# Reshaping a minibinder against an Afipia DUF2019 protein

The starting design is a helical minibinder of 88 residues that lays its second helix across a DUF2019 domain-containing protein from Afipia. All structures and binding effects here are computed, not measured.

Target sequence: MSRRIELETASVEDLVALFADIAVKQNAALENIRSSEYNRLYGEMEEVAAQLKSREGDQRRALLPLYTHPNPTVRFKAAIATLALAPREARDVLQLIKDRKEYPIAMNASQMLRAVDEGRYIPT

Starting binder: NKDLEEAVKDILSKMAIKIKKDIDNEFEIQMFIIQFLIKVARAVSKYLSREELKEIYINFLKDVFPDMSEEEIEEIVDDILDYVEENQ

This is the structural model for those sequences.
């Protein structure tokens, strides 16, 4: 079964689990300075998010429970993916990562909040 | 420690080229470069002063992100160095 067909037939629950798994792998690629692998995983996450977005009612809303995931990179990526749907709640997640000083990802959360506030990042 | 300073500048330059080549999204490039700067700072923090490393990092980020303000660059560098000092 091709990758597109696998995503198109996957349940929302399976897509959310896949999203979280990809975020964990992205964190590992970041820690090991594997930029090519990171970009591939970024593309995979974009495909999962796009599939959720295409589902009736924009099922990226199913990512909201990831806001309390124990891994701060998972929380960070879920917040980014839902900034357009739940801007206040997503910003609160980013702010909490920053306030809890969950480094190193807390620096990325700080930069994203600044980018959103300054209009350099427009969530879609 | 001039030899170490030059080695740091060289690895930052080479890695920035690789990161920009490998990663398509500009915001993800920025995030990845920040993480790399943290790793380098941890590796050299016992051998270079904060002032030495800050100067290297500011000049590096000016080159890599020419549209980023000097105020934002200095804030990023101070955050990186504060984190490394607090977590040694």
């Amino acid at each position: 079964m091709s990758r597109r067909i696998e995503l198109e037939t996957a349940s929302v629950e399976d897509l959310v689990a896949l999203f979280a798994d990809i975020a964990v792998k992205q964190n590992a690629a970041l820690e090991n300075i594997r930029s090519s692998e990171y970009n591939r995983l970024y593309g995979e996450m974009e495909e999962v998010a796009a599939q959720l977005k295409s589902r009736e009612g924009d099922q990226r809303r199913a990512l909201l429970p990831l806001y309390t995931h124990p891994n701060p990179t998972v929380r960070f990526k879920a917040a980014i993916a839902t900034l357009a749907l739940a801007p206040r709640e997503a910003r609160d997640v980013l702010q909490l990562i920053k306030d809890r000083k969950e480094y190193p990802i807390a620096m990325n959360a700080s930069q994203m909040l600044r980018a959103v506030d300054e209009g350099r990042y427009i969530p879609t | 420690n001039k030899d170490l300073e030059e080695a740091v500048k060289d690895i930052l330059s080479k890695m920035a080229i690789k990161i920009k080549k490998d990663i398509d999204n500009e915001f993800e490039i920025q995030m990845f470069i920040i993480q790399f700067l943290i790793k380098v700072a941890r590796a050299v923090s016992k051998y270079l002063s904060r002032e030495e490393l800050k100067e290297i990092y500011i000049n590096f980020l000016k080159d890599v992100f020419p549209d980023m303000s000097e105020e934002e660059i200095e804030e990023i560098v101070d955050d990186i160095l504060d984190y490394v000092e607090e977590n040694q």

On one side, binder helix 2 meets target L30, I33 and Y38, while the preceding loop reaches target S35, N39 and Y42. On the other, it meets the target helix bearing P104, M107, N108 and Q111. Binder helix 4 runs alongside, touching target Y103, M107 and R114. Each variant is built on the best design so far, the incumbent, and compared with it.

## 1. F32I, E72Q and I76E

Binder F32 lies against target L30, I33, R34, S35 and Y38. In helix 4, E72 forms a salt bridge with target R114, and I76 grazes target Q111. This variant is predicted to bind worse than the incumbent and is dropped.

Isoleucine no longer reaches target I33 or R34, while Q72 hydrogen-bonds to target Q111 and R114, and E76 meets target M107. Lost ring packing, a lost salt bridge and a charge beside methionine could each contribute.

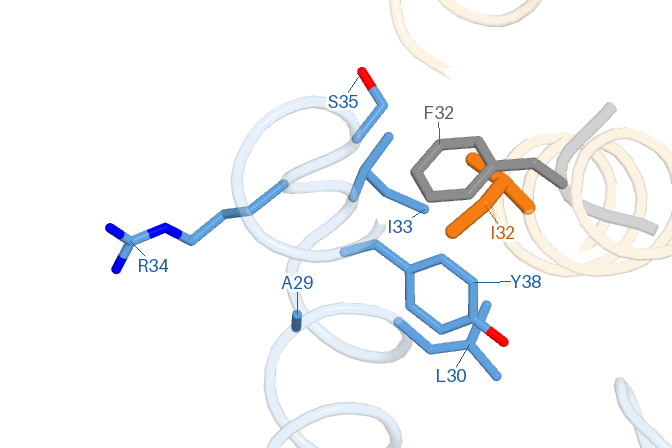
F32I beside target L30, I33, R34, S35 and Y38, with the old side chain gray, the new one orange and target residues blue. Each close-up shows one of several predicted models, with close polar atoms joined by dashes; the text counts only contacts that most of the models share.

## 2. E72K and E75W

Both binder glutamates pair with target R114. The computed effect of replacing them is about neutral, so the incumbent stays.

K72 hydrogen-bonds to target Q111 but sits near the like charge of target R120, and W75 only brushes R114. The salt bridges seem dispensable, unless the new bond offsets their loss.

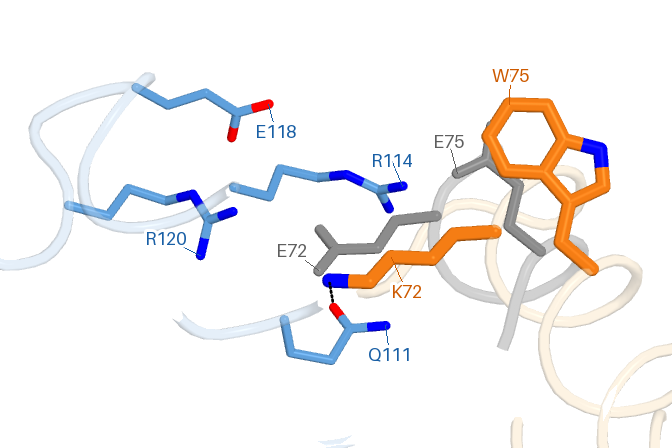
E72K and E75W with target Q111, R114, E118 and R120.

## 3. I23V, Q35H and Y83R

Binder I23 touches target S35, Q35 sits between target L30 and P104, and Y83 rests on target Y103. The prediction flags this variant as probably looser than the incumbent, and it is set aside.

All those contacts persist, and H35 adds a hydrogen bond to target N108, so the contacts do not explain the decline.

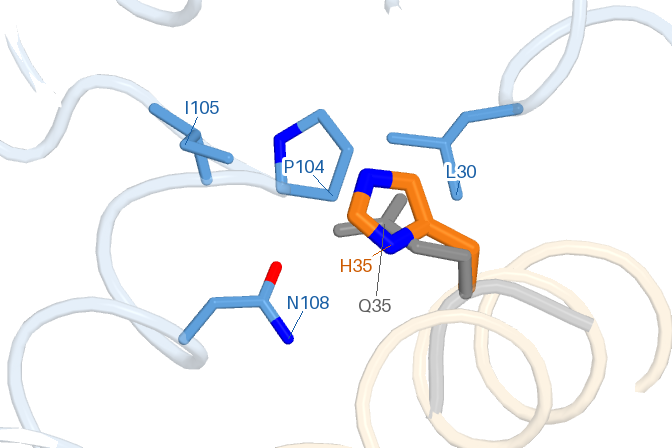
Q35H among target L30, P104, I105 and N108.

## 4. F32Y, Q35S and Y83K

These mutations change the binder's ring beside target I33 and Y38, its glutamine between target L30 and P104, and its tyrosine on target Y103. Predicted affinity falls sharply, and none is kept.

Y32 retains most of the packing and hydrogen-bonds to the backbone of target R34 and S35. The new serine loses target P104, while K83 still meets Y103. Burying a hydroxyl may cost more than its bonds return, though the other mutations could matter as much.

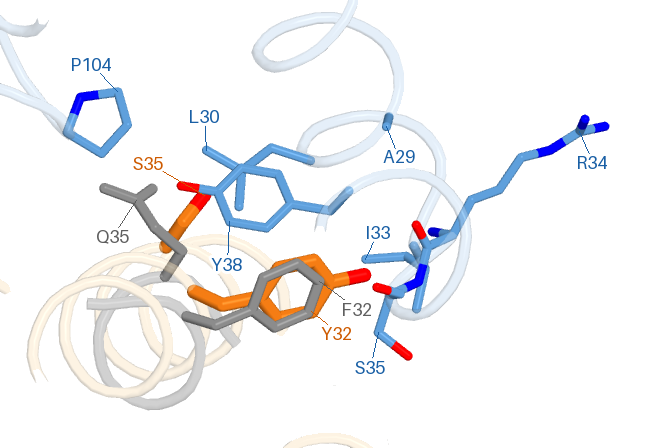
F32Y and Q35S with target L30, I33, R34, S35, Y38 and P104.

## 5. D24E, I34L and I80T

Binder D24 hydrogen-bonds to target N39 through both backbone and side chain, and the two isoleucines touch target M107. The binder bearing these mutations is predicted to perform like the incumbent, which stays.

E24 keeps just the backbone bond, L34 shifts to target Q111, and T80 remains on M107. These positions appear to tolerate modest changes.

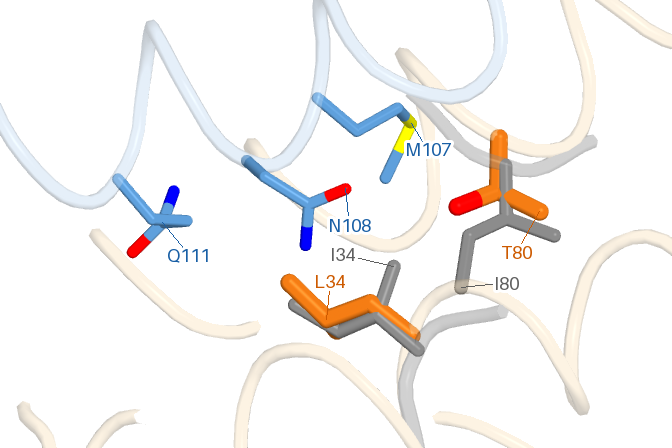
I34L and I80T near target M107, N108 and Q111.

## 6. F36Y and E75D

Binder F36 leans on target I33, and E75 pairs with target R114. In the model, these mutations make for an essentially unchanged binder, and neither is adopted.

Y36 preserves the ring contact, whereas the shorter D75 scarcely reaches R114. Again that salt bridge looks inessential, perhaps because water competes well for both charges.

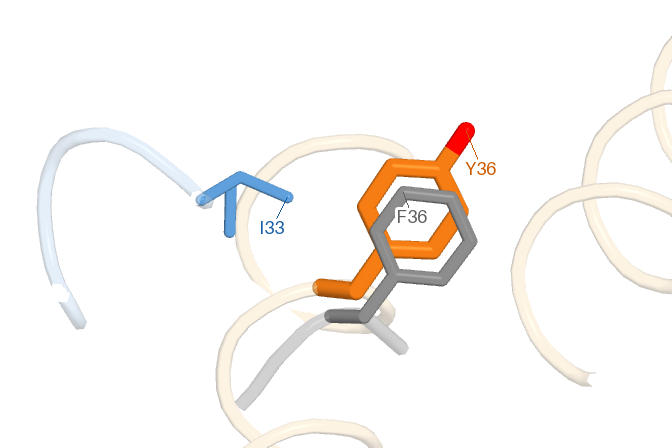
F36Y beside target I33.

## 7. D24E and D79E

Binder D24 bonds to target N39, while D79 only skims target M107. This variant is predicted to be a better binder and becomes the incumbent.

E79 hydrogen-bonds to target Y103 and lies against both Y103 and M107, and E24 keeps the backbone bond to N39. Helix 2 contacts also shift, with F27 trading target M112 for R120. The extra reach of E79 is the likelier explanation, since D24E also appears in neutral variant 5, but neither mutation is tested alone.

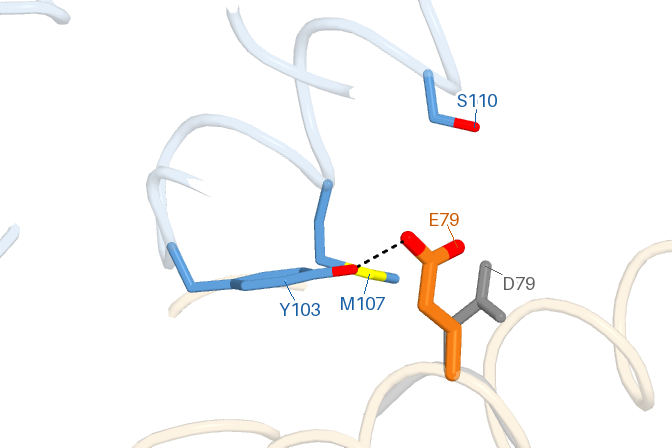
D79E with target Y103, M107 and S110.

## 8. F32R and E79D

Binder F32 nestles among target L30, I33, R34, S35 and Y38, and E79 holds target Y103 and M107. The modelled effect on binding is strongly detrimental, so the incumbent stands.

R32 hydrogen-bonds to target S35 and N39 but packs only against Y38. Binder D22 loses its hold on target S35 and S36, and D79 loses target Y103. Arginine probably suits the largely nonpolar patch poorly, although the reversion may share the blame.

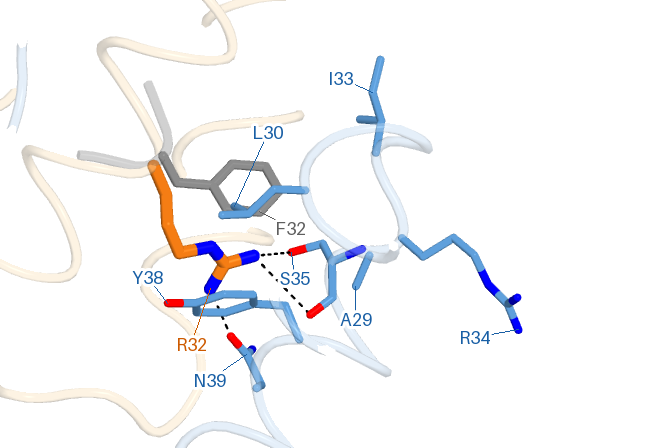
F32R with target L30, I33, S35, Y38 and N39.

## 9. E26P, Q35N and Y83H

Binder E26 has no lasting target contact. Q35 touches target L30 and P104 and, in this incumbent, bonds to target N108, while Y83 rests on target Y103. The prediction marks this variant as probably tighter, and all three mutations are carried forward.

N35 and H83 keep the same partners, and P26 stays off the target. Elsewhere, binder K39 gains a salt bridge to target E31, and I76 meets target M107. Proline might stabilize the start of helix 2, but the contacts identify no single cause.

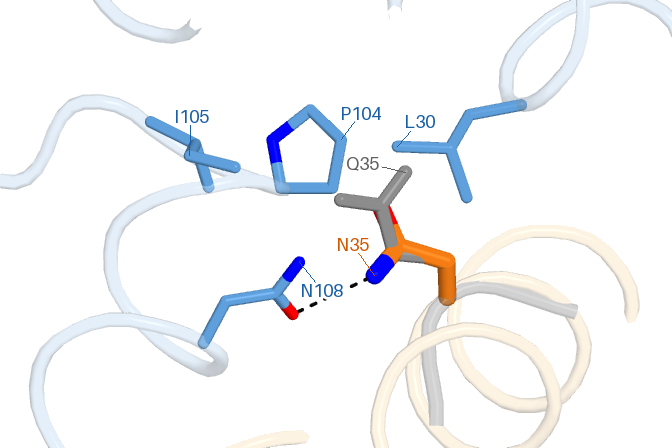
Q35N among target L30, P104, I105 and N108.

## 10. E28D, Q30F and M31L

Binder E28 pairs with target K77, bonds to Y38 and touches Y42. Binder Q30 bonds to target Q111, and M31 meets target F76 and N108. Predicted affinity improves, making this the incumbent.

D28 keeps the salt bridge and packs against Y38 without the hydrogen bond. F30 spreads over target M107, N108 and Q111, while L31 settles among target L30, Y38, P104, I105 and N108. Broader nonpolar packing plausibly outweighs the lost polar bonds, though the credit belongs to the set.

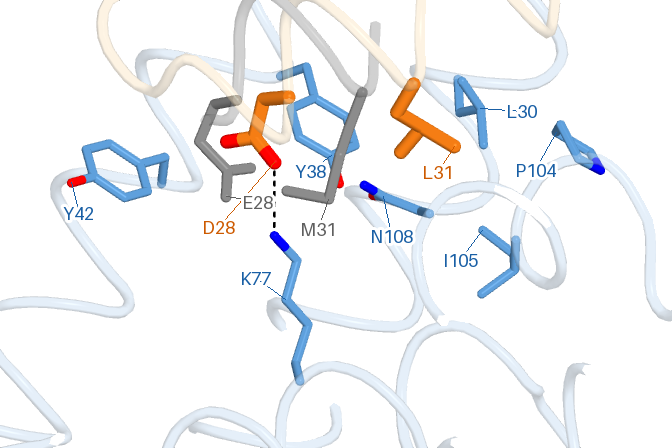
M31L and E28D with target L30, Y38, K77, P104, I105 and N108.

## 11. S45M, F60N and H83F

Binder S45, in a loop, and F60, in helix 3, make no sustained target contact, whereas H83 touches target Y103. The resulting binder is expected to perform like the incumbent and is not retained.

F83 stays on Y103, which binder I38 now also touches. One ring seems to serve about as well as another here, and the other mutated positions remain outside the interface.

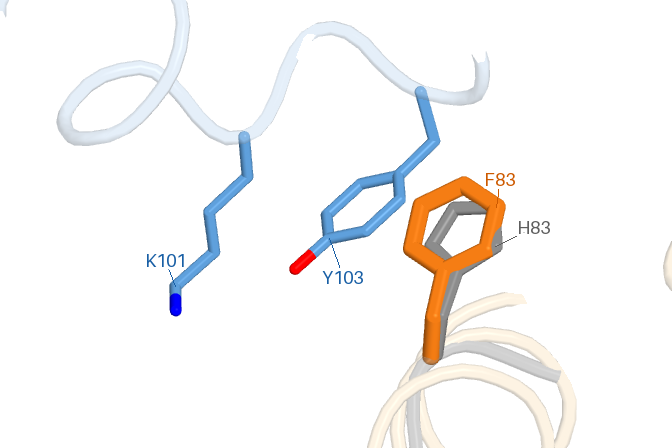
H83F near target K101 and Y103.

## 12. N25D and H83D

Binder N25 lies against target Y42, and H83 against target Y103. The two aspartates make for about the same predicted binding, leaving the incumbent in place.

Both contacts survive, and binder I34 adds one with target P104. Position 83 apparently does not require a ring at all.

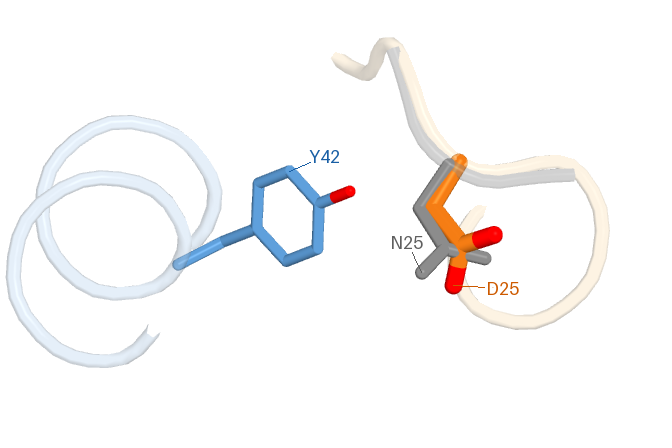
N25D beside target Y42.

## 13. I23L, E24H and F27M

Binder I23 touches target S35, E24 now bonds to target N39 through backbone and side chain, and F27 covers target Q111, M112 and A115. This variant is modelled as about as good a binder as the incumbent, which remains.

L23 extends to target Y38 and N39, and H24 keeps only the backbone bond. M27 holds target M112 and exchanges Q111 and A115 for packing and a backbone bond at N108. Gains and losses may roughly cancel.

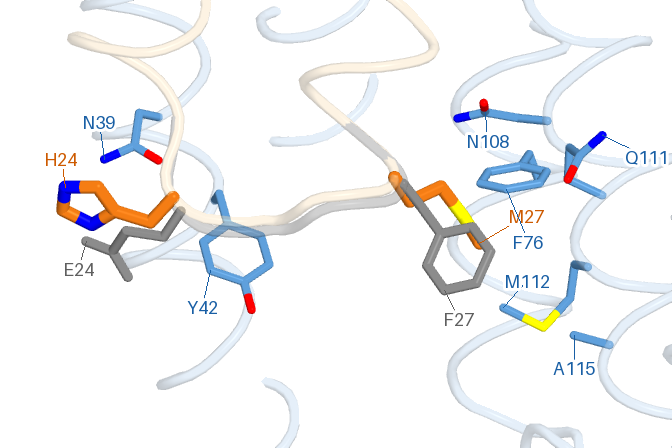
F27M and E24H with target N39, N108, Q111, M112 and A115.

## 14. E24K and F36Y

Binder E24 engages target N39, and F36 rests on target I33. The predicted effect is roughly neutral, and neither mutation is kept.

Y36 still meets I33, and K24 preserves the backbone bond despite the charge reversal. That suggests the main chain matters more than the side chain at position 24.

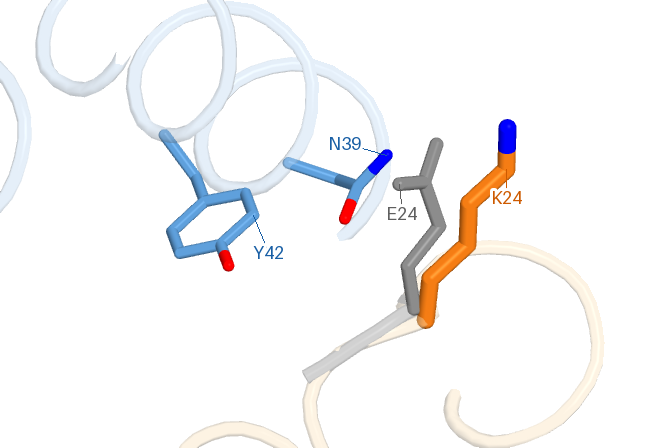
E24K near target N39 and Y42.

## 15. E24P and F32V

Binder E24 supplies the backbone bond to target N39, while F32 spans the patch around target I33 and Y38. The calculation flags this variant as probably far looser, and it is discarded.

Proline, which has no amide hydrogen, loses N39 and touches target Y42 instead. V32 reaches only target L30 and Y38. Either loss could be costly, and this pairing cannot separate them.

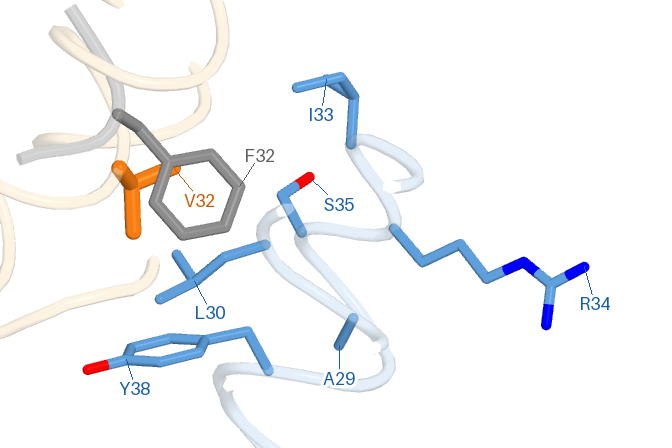
F32V with target L30, I33, R34, S35 and Y38.

## 16. F27M and D28N

Binder F27 sits on target Q111, M112 and A115, while D28 touches target Y38 and pairs with target K77. Computed affinity is essentially unchanged, so the incumbent holds.

M27 again gains target N108 and loses A115. N28 gives up the salt bridge but touches target Y38 and Y42, and binder N25 bonds to Y42. The new contacts may compensate, or the charge pair may contribute little.

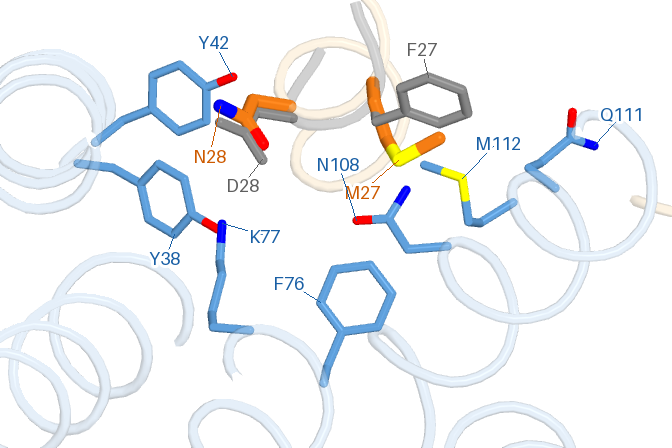
F27M and D28N with target Y38, Y42, K77, N108, Q111 and M112.

## 17. I23Y, L31Y and F32S

Binder I23 touches target S35, L31 bridges from target L30 and Y38 to P104, I105 and N108, and F32 fills the adjoining patch. The binder bearing these mutations is predicted to underperform the incumbent by a wide margin and is dropped.

S32 hardly reaches even target L30, and Y31 loses target Y38 and P104. Y23 picks up Y38, but binder E24 loses its bonds to target N39. Disrupted central packing is a likely cause, possibly compounded by the loosened loop.

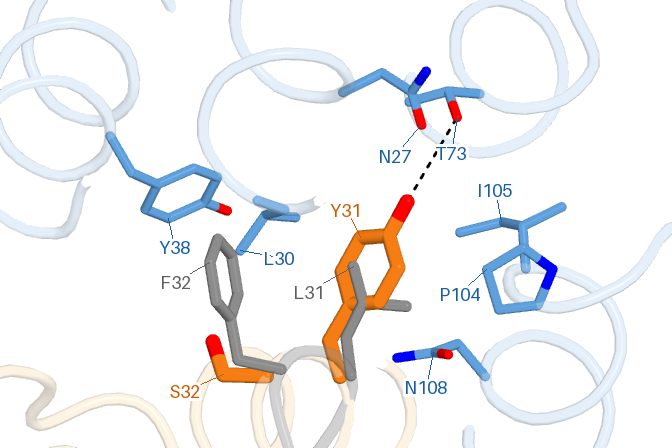
L31Y and F32S with target L30, Y38, P104, I105 and N108.

## The final design

The best design is variant 10, carrying D24E, E26P, E28D, Q30F, M31L, Q35N, D79E and Y83H. It is predicted to bind far better than the start, and its interface is modelled with confidence.

Final binder: NKDLEEAVKDILSKMAIKIKKDIENPFDIFLFIINFLIKVARAVSKYLSREELKEIYINFLKDVFPDMSEEEIEEIVDEILDHVEENQ

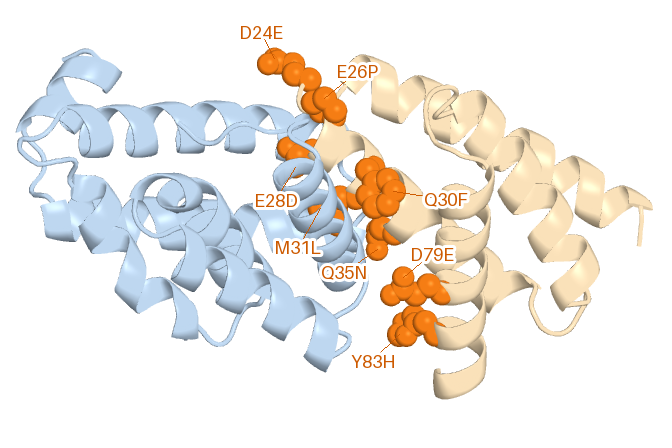
The final complex, with the target pale blue, the binder pale orange and side chains that differ from the start as orange spheres.

## What this target wants

The predictions favor a nonpolar center on binder helix 2: phenylalanine at 32 against target L30, I33 and Y38, leucine at 31 reaching target P104 and I105, and phenylalanine at 30 over target M107 and Q111. The last two arrive together with D28, so their separate worth is unknown. Around this center, the favored design has a glutamate at 79 long enough to reach target Y103, asparagine at 35 between target L30 and P104, proline at 26, and a backbone bond from position 24 to target N39.

The periphery looks more forgiving. Binder position 24 accepts acidic or basic side chains, 27 phenylalanine or methionine, 36 phenylalanine or tyrosine, and 83 histidine, phenylalanine or aspartate. Salt bridges to target R114 or K77 can be traded away with little predicted change.

Above all, the predictions argue against replacing binder F32. Every variant with isoleucine, tyrosine, arginine, valine or serine there fares worse, usually much worse, although each carries other mutations. On thinner evidence, they also discourage proline at 24, tyrosine at 31, histidine or serine at 35, and lysine or arginine at 83.